User: How can a nanobody grip a surface where greasy side chains, charges and exposed backbone lie side by side? The target is an Armatimonadota protein containing an Activator of Hsp90 ATPase homologue 1/2-like C-terminal domain.

Target sequence: MPAGKVIEIEREFQAPRELVFRAWTEEKHLMKWLCPKDFEVLFVTIDLRVGGSWRSGMKSPLGVTYVMRGIYIEIAYPQRLVFTHQWEDNTQPGHEPGHETLINVTLADLGERTKMRFKVSGLTTDESRDGQAQGWSEAFGNLEASLLREQELR

Starting nanobody: DVQLVESGGGLVQPGGSLRLSCAASGRTFSSSIMGWFRQAPGKEREFVVAIDSFGGTADAVSLEGRFTISRDNAKNTVYLQINSLRPEDTAVYYCASLTSAEGKVGELPSAMDYWGQGTLVTVSS

Expert: It has to bury nonpolar surface without leaving polar groups unpaired. Every structure and effect here is predicted, and none comes from a binding measurement. Numbering runs sequentially along each chain, rather than by an antibody scheme.

User: Is it true that Thr99→Leu with Glu102→Gly, in the binder's CDR3 loop, would leave binding unaffected?

Expert: Yes, predicted binding is essentially unaffected. Position 99 loses its backbone hydrogen bond to target Lys37, and position 102 its faint contact with target Asp38. Neither contact appears essential, and the starting design remains the current lead.

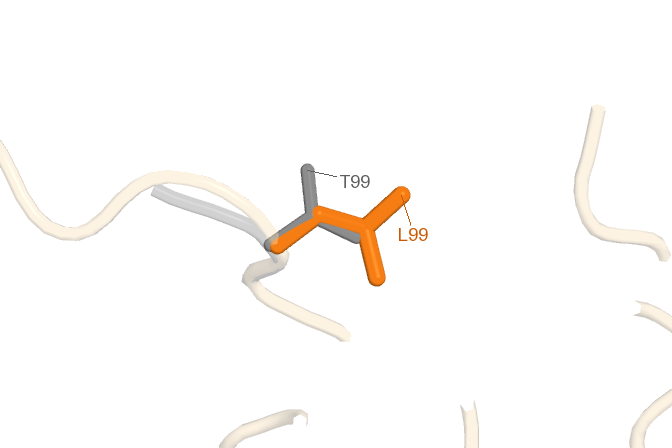
Thr99→Leu, with no target residue near enough to draw; close-ups show old side chains gray, new ones orange and target residues blue. Here and below, any dashes link polar atoms that lie close in one sampled model; the discussion ignores those that don't recur across predictions.

User: Is the nanobody a worse binder after Phe54→Asn, in CDR2?

Expert: Yes, it is predicted to bind far worse, with no reliable placement on the target. Phe54 nestles among the target's Pro36, Phe39, Met58, Tyr66, Trp87 and His95. A small polar amide is probably a poor filling for this largely hydrophobic pocket.

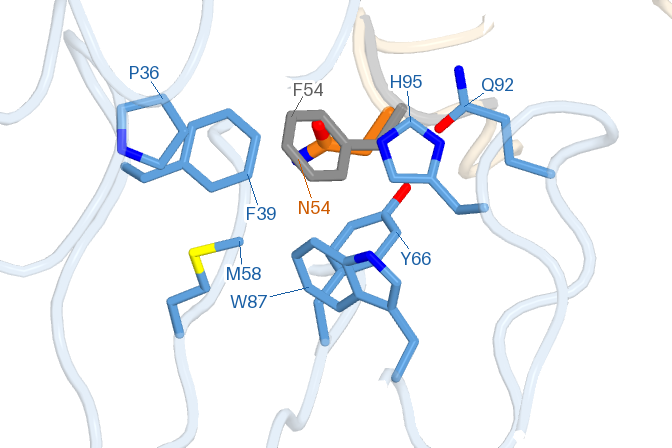
Phe54→Asn overlaid on the earlier pose, among target Pro36, Phe39, Met58, Tyr66 and Trp87.

User: Could Asp52→Ile in CDR2, together with Thr99→Tyr, boost affinity?

Expert: No, predicted affinity falls sharply, and no dependable pose emerges. Asp52 hydrogen-bonds to target Ser60 and Tyr66, which isoleucine's side chain cannot do. That is a plausible cause, though the bulky tyrosine could also contribute.

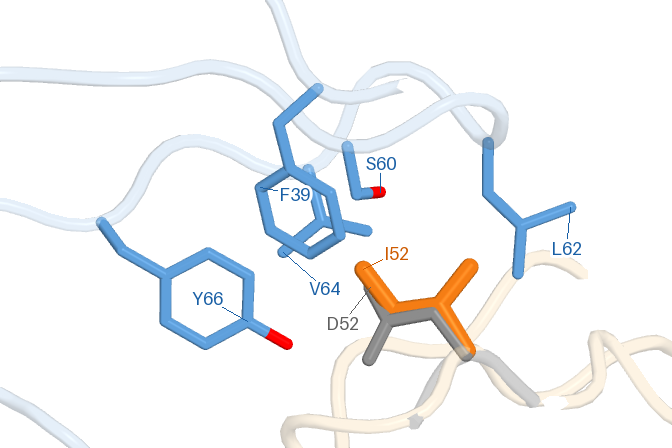
Asp52→Ile overlaid on the earlier pose, beside target Ser60, Leu62 and Tyr66.

User: Does Gly56→Asn in CDR2, with Ser100→Ala in CDR3, improve binding, or is it a liability?

Expert: It's a severe predicted liability, leaving the binding geometry uncertain. In the current lead, Gly56's backbone hydrogen-bonds to target Tyr66, and Ser100 bonds to target Lys37. Alanine lacks serine's hydroxyl and asparagine may crowd the close backbone approach, but this variant cannot separate those effects.

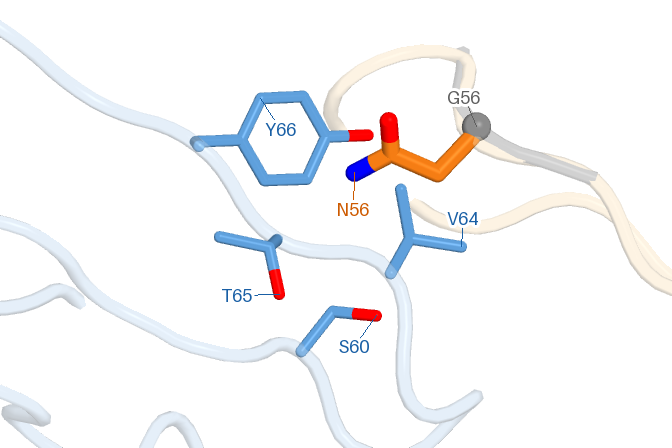
Gly56→Asn overlaid on the earlier pose, near target Ser60, Val64 and Tyr66.

User: Would Phe54→His with Ser100→Glu leave binding unaffected?

Expert: No, computed binding drops steeply, without a trustworthy pose. Histidine keeps a ring but brings polar nitrogens to the greasy pocket. Glutamate replaces the serine bonded to target Lys37 and might be repelled by neighboring Asp38. Either change could be responsible.

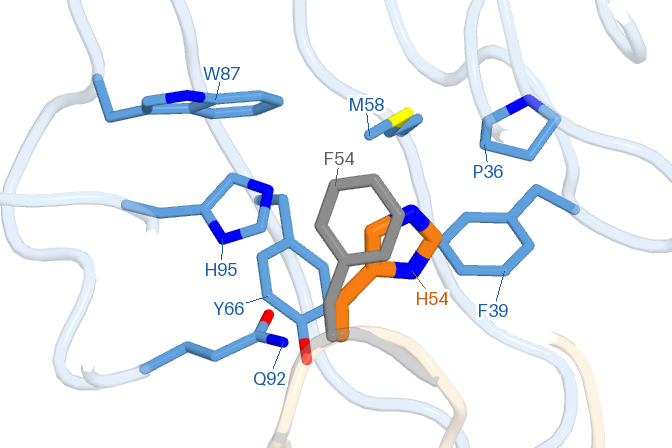
Phe54→His overlaid on the earlier pose, among target Phe39, Tyr66, Trp87 and His95.

User: Is the binder worse after Pro109→Leu, in CDR3?

Expert: No, it is predicted to bind better, and this variant becomes the current lead. Neither residue at 109 holds a lasting contact with the target, but the binder's Leu108 now rests against target Leu62. Removing proline's backbone constraint may let the two leucines meet.

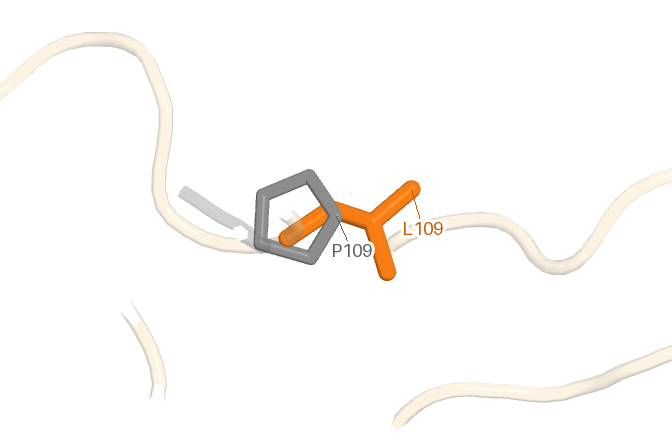
Pro109→Leu, with no target residue close enough to draw.

User: Could Ser31→Gln in CDR1, with Asp52→Glu, strengthen binding?

Expert: No, modelled binding weakens, so neither is kept. Glu52 retains the hydrogen bonds to target Ser60 and Tyr66 but no longer packs against Ser60, and binder Thr99 loses its bond to Lys37. Position 31 only grazes a target helix, before and after. The longer acid may fit less snugly, though its effect isn't isolated.

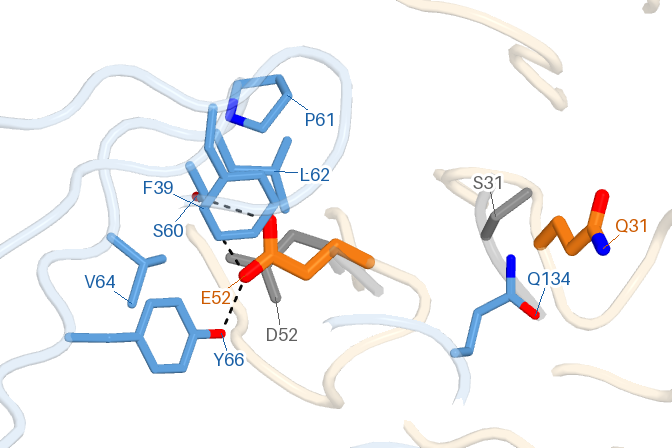
Asp52→Glu and Ser31→Gln, with target Ser60, Leu62, Tyr66 and Gln134.

User: Is Gly56→Gln an improvement or a liability?

Expert: It's a large liability in the predictions, with no convincing pose. This time the glycine changes alone. Its backbone bond to target Tyr66 may need either the room or the backbone angles that glycine allows, which would also fit the asparagine result.

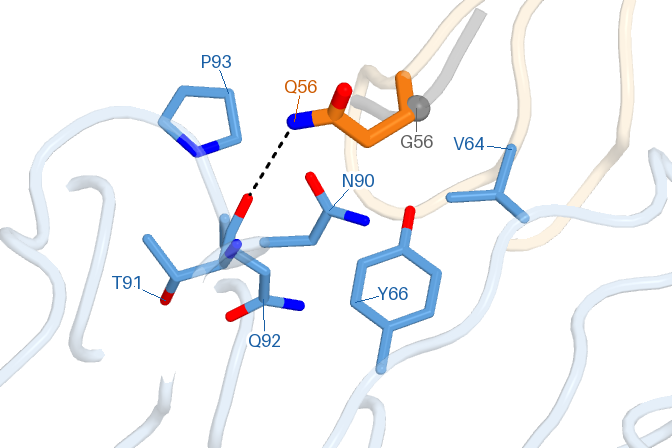
Gly56→Gln, with target Val64, Tyr66 and Gln92.

User: Would Ala58→Lys in CDR2, with Lys104→Val in CDR3, leave binding as it is?

Expert: No, predicted binding rises, and both changes enter the current lead. Lys104 only skims target Pro61, whereas Val104 lies against target Lys59 and Gly63, and binder Val105 gains a backbone-to-backbone hydrogen bond with Pro61. Position 58 just brushes target Leu62 either way. The contacts point to valine, perhaps because it is compact and removes a positive charge near Lys59, but Lys58 may share the credit.

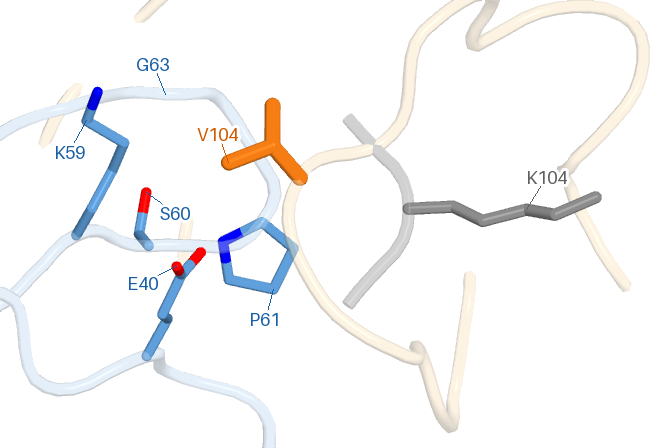
Lys104→Val, with target Lys59, Pro61 and Gly63.

User: Is the binder worse than the current lead after Thr99→Ile and Ser100→Ala?

Expert: No, it is expected to bind about the same, so the current lead stands. Ile99 keeps the bond to target Lys37, which uses the backbone and needs no hydroxyl. Ser100 by now only skims target Lys37 and Asp38, as does alanine, so there seems little to lose.

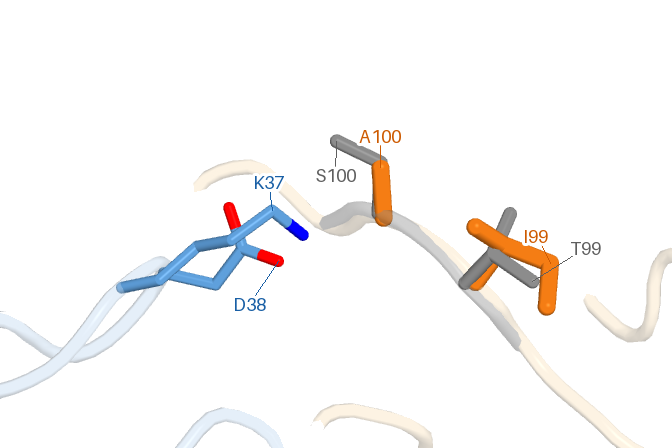
Thr99→Ile and Ser100→Ala, beside target Lys37 and Asp38.

User: Could Ser31→Asn with Ser53→Glu, in CDR1 and CDR2, raise affinity?

Expert: No, computed affinity falls. Both serines hardly reach the target, whereas Asn31 bonds to the backbone of target Gly131 and leans on Gln134, and Glu53 meets target Phe39. However, the pose shifts, separating binder Phe54 from Pro36, Thr99 from Lys37 and Val104 from Lys59. The new contacts apparently fail to repay those losses.

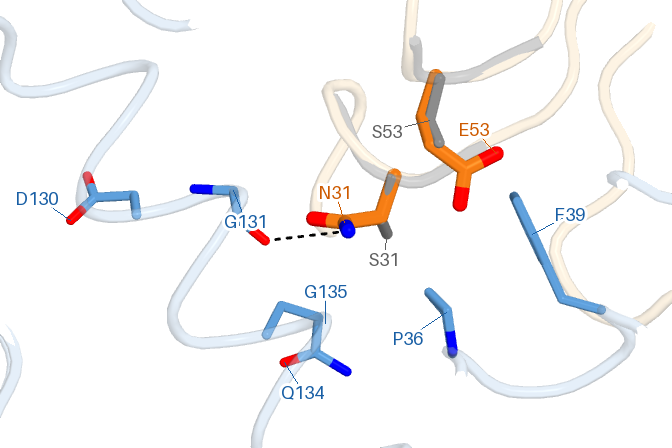
Ser31→Asn and Ser53→Glu, with the old binder overlaid on the new pose, near target Phe39, Gly131 and Gln134.

User: Does Thr28→Ser in CDR1, with Phe54→Ile, help or hurt?

Expert: It improves predicted binding, and the pair joins the current lead. Position 28 stays clear of the target. Ile54 keeps the packing on target Pro36, Phe39 and Tyr66, gives up Met58 and Trp87, and makes a backbone hydrogen bond to His95. Binder Asp52 now also packs against Phe39, and Val105 against Pro61. A smaller hydrophobe may let the loops settle closer, although Ser28's part is untested.

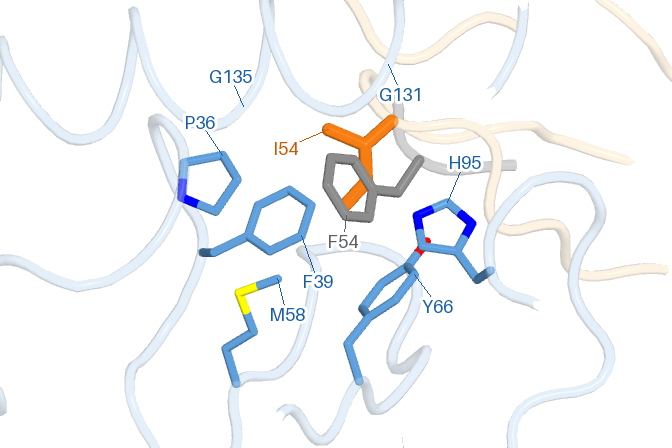
Phe54→Ile, among target Pro36, Phe39, Tyr66 and His95.

User: Is it true that Ile54→Asn, with Ala101→Lys in CDR3, would make no difference?

Expert: No, predicted binding drops heavily. Asn54 still meets target Phe39 and Tyr66 but loses Pro36 and the His95 bond. Ala101 sits against target Asp38 and Pro61, with a backbone bond to Asp38, while lysine scarcely reaches that acid despite its opposite charge. Contacts from binder Asp52, Thr99 and Val104 go too. Polarity at 54 and bulk at 101 may both cost something.

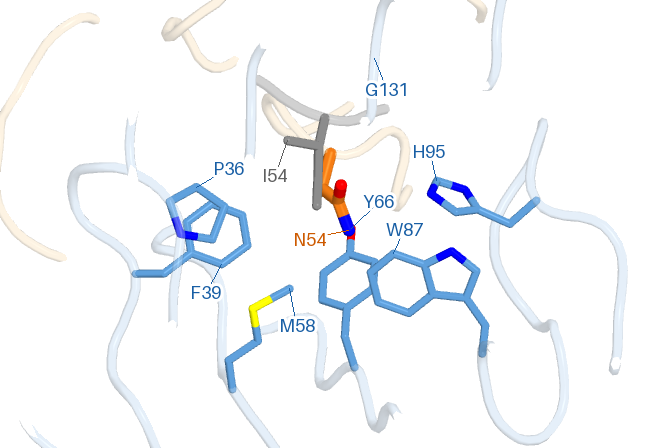
Ile54→Asn, among target Pro36, Phe39, Tyr66 and His95.

User: Does the nanobody bind worse after Asp52→Asn and Leu108→Met?

Expert: Yes, far worse by prediction, and its position on the target becomes uncertain. Asparagine swaps a charged hydrogen-bond acceptor for a neutral amide, which may pair less well with target Ser60 and Tyr66. Flexible methionine may also cover target Leu62 less neatly than leucine does. Their shares can't be separated.

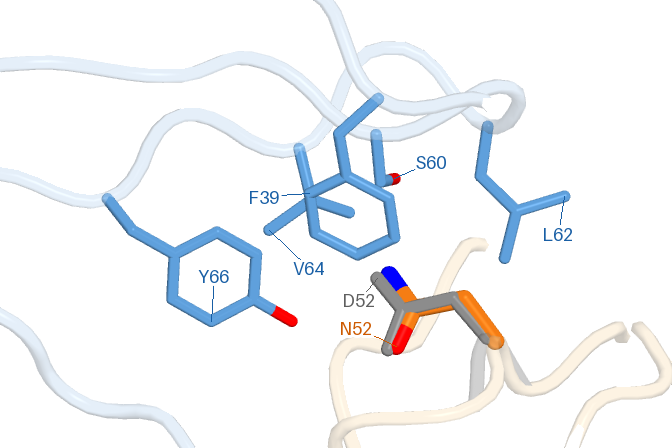
Asp52→Asn overlaid on the earlier pose, beside target Phe39, Ser60 and Tyr66.

User: Could Gly103→Ala with Val104→Ala, both in CDR3, boost binding?

Expert: No, they are predicted to reduce it. Position 103 stays marginal, while Ala104 loses valine's hold on target Lys59 and Gly63. Binder Ala101 and Val105 lose their backbone bonds, although Thr57 gains a hydrogen bond to target Gln92. Less packing or a stiffer loop could explain the decline.

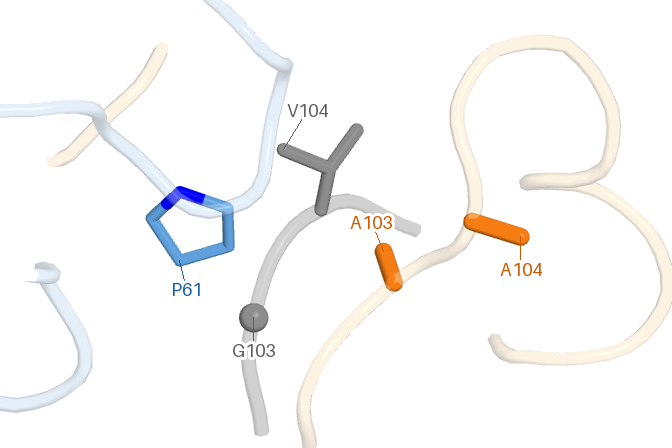
Val104→Ala and Gly103→Ala, with the old binder overlaid on the new pose, near target Pro61.

User: Which design is best overall, and what does this target want?

Expert: The best carries Thr28→Ser, Phe54→Ile, Ala58→Lys, Lys104→Val and Pro109→Leu. It is predicted to bind far better than the starting design, with a confidently modelled interface.

Final sequence: DVQLVESGGGLVQPGGSLRLSCAASGRSFSSSIMGWFRQAPGKEREFVVAIDSIGGTKDAVSLEGRFTISRDNAKNTVYLQINSLRPEDTAVYYCASLTSAEGVVGELLSAMDYWGQGTLVTVSS

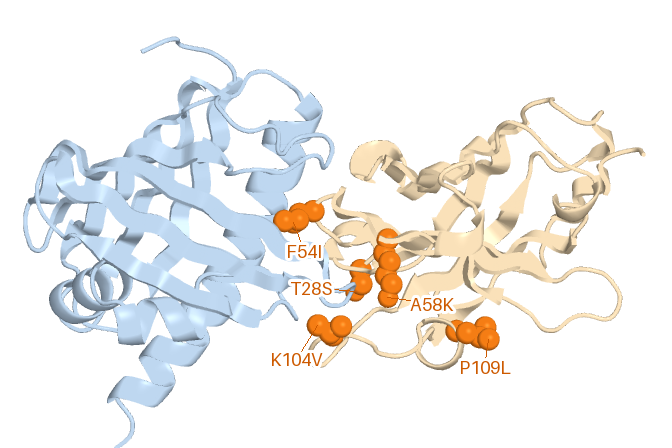
The final complex, with the target pale blue, the binder pale orange and side chains that differ from the start as orange spheres.

The predictions favor a hydrophobe at binder position 54, against target Pro36, Phe39 and Tyr66, and the best design has isoleucine there. Nearby, they favor Asp52 for bonding to target Ser60 and Tyr66, although it never changes alone, and Gly56 for its backbone bond to Tyr66.

They also favor nonpolar cover for the target's Pro61–Leu62 turn, supplied by binder Ile33, Ala50, Val105 and Leu108, with Lys58 also resting on Leu62. In CDR3, small Ala101 suits target Asp38 and Pro61, Val104 suits Lys59 and Gly63, and leucine beats proline at 109. Binder positions 99 and 100 tolerate some nonpolar replacements.

The predictions argue against polar side chains at 54, replacing Asp52 or Gly56, and adding peripheral contacts that pull the binder away from this central patch.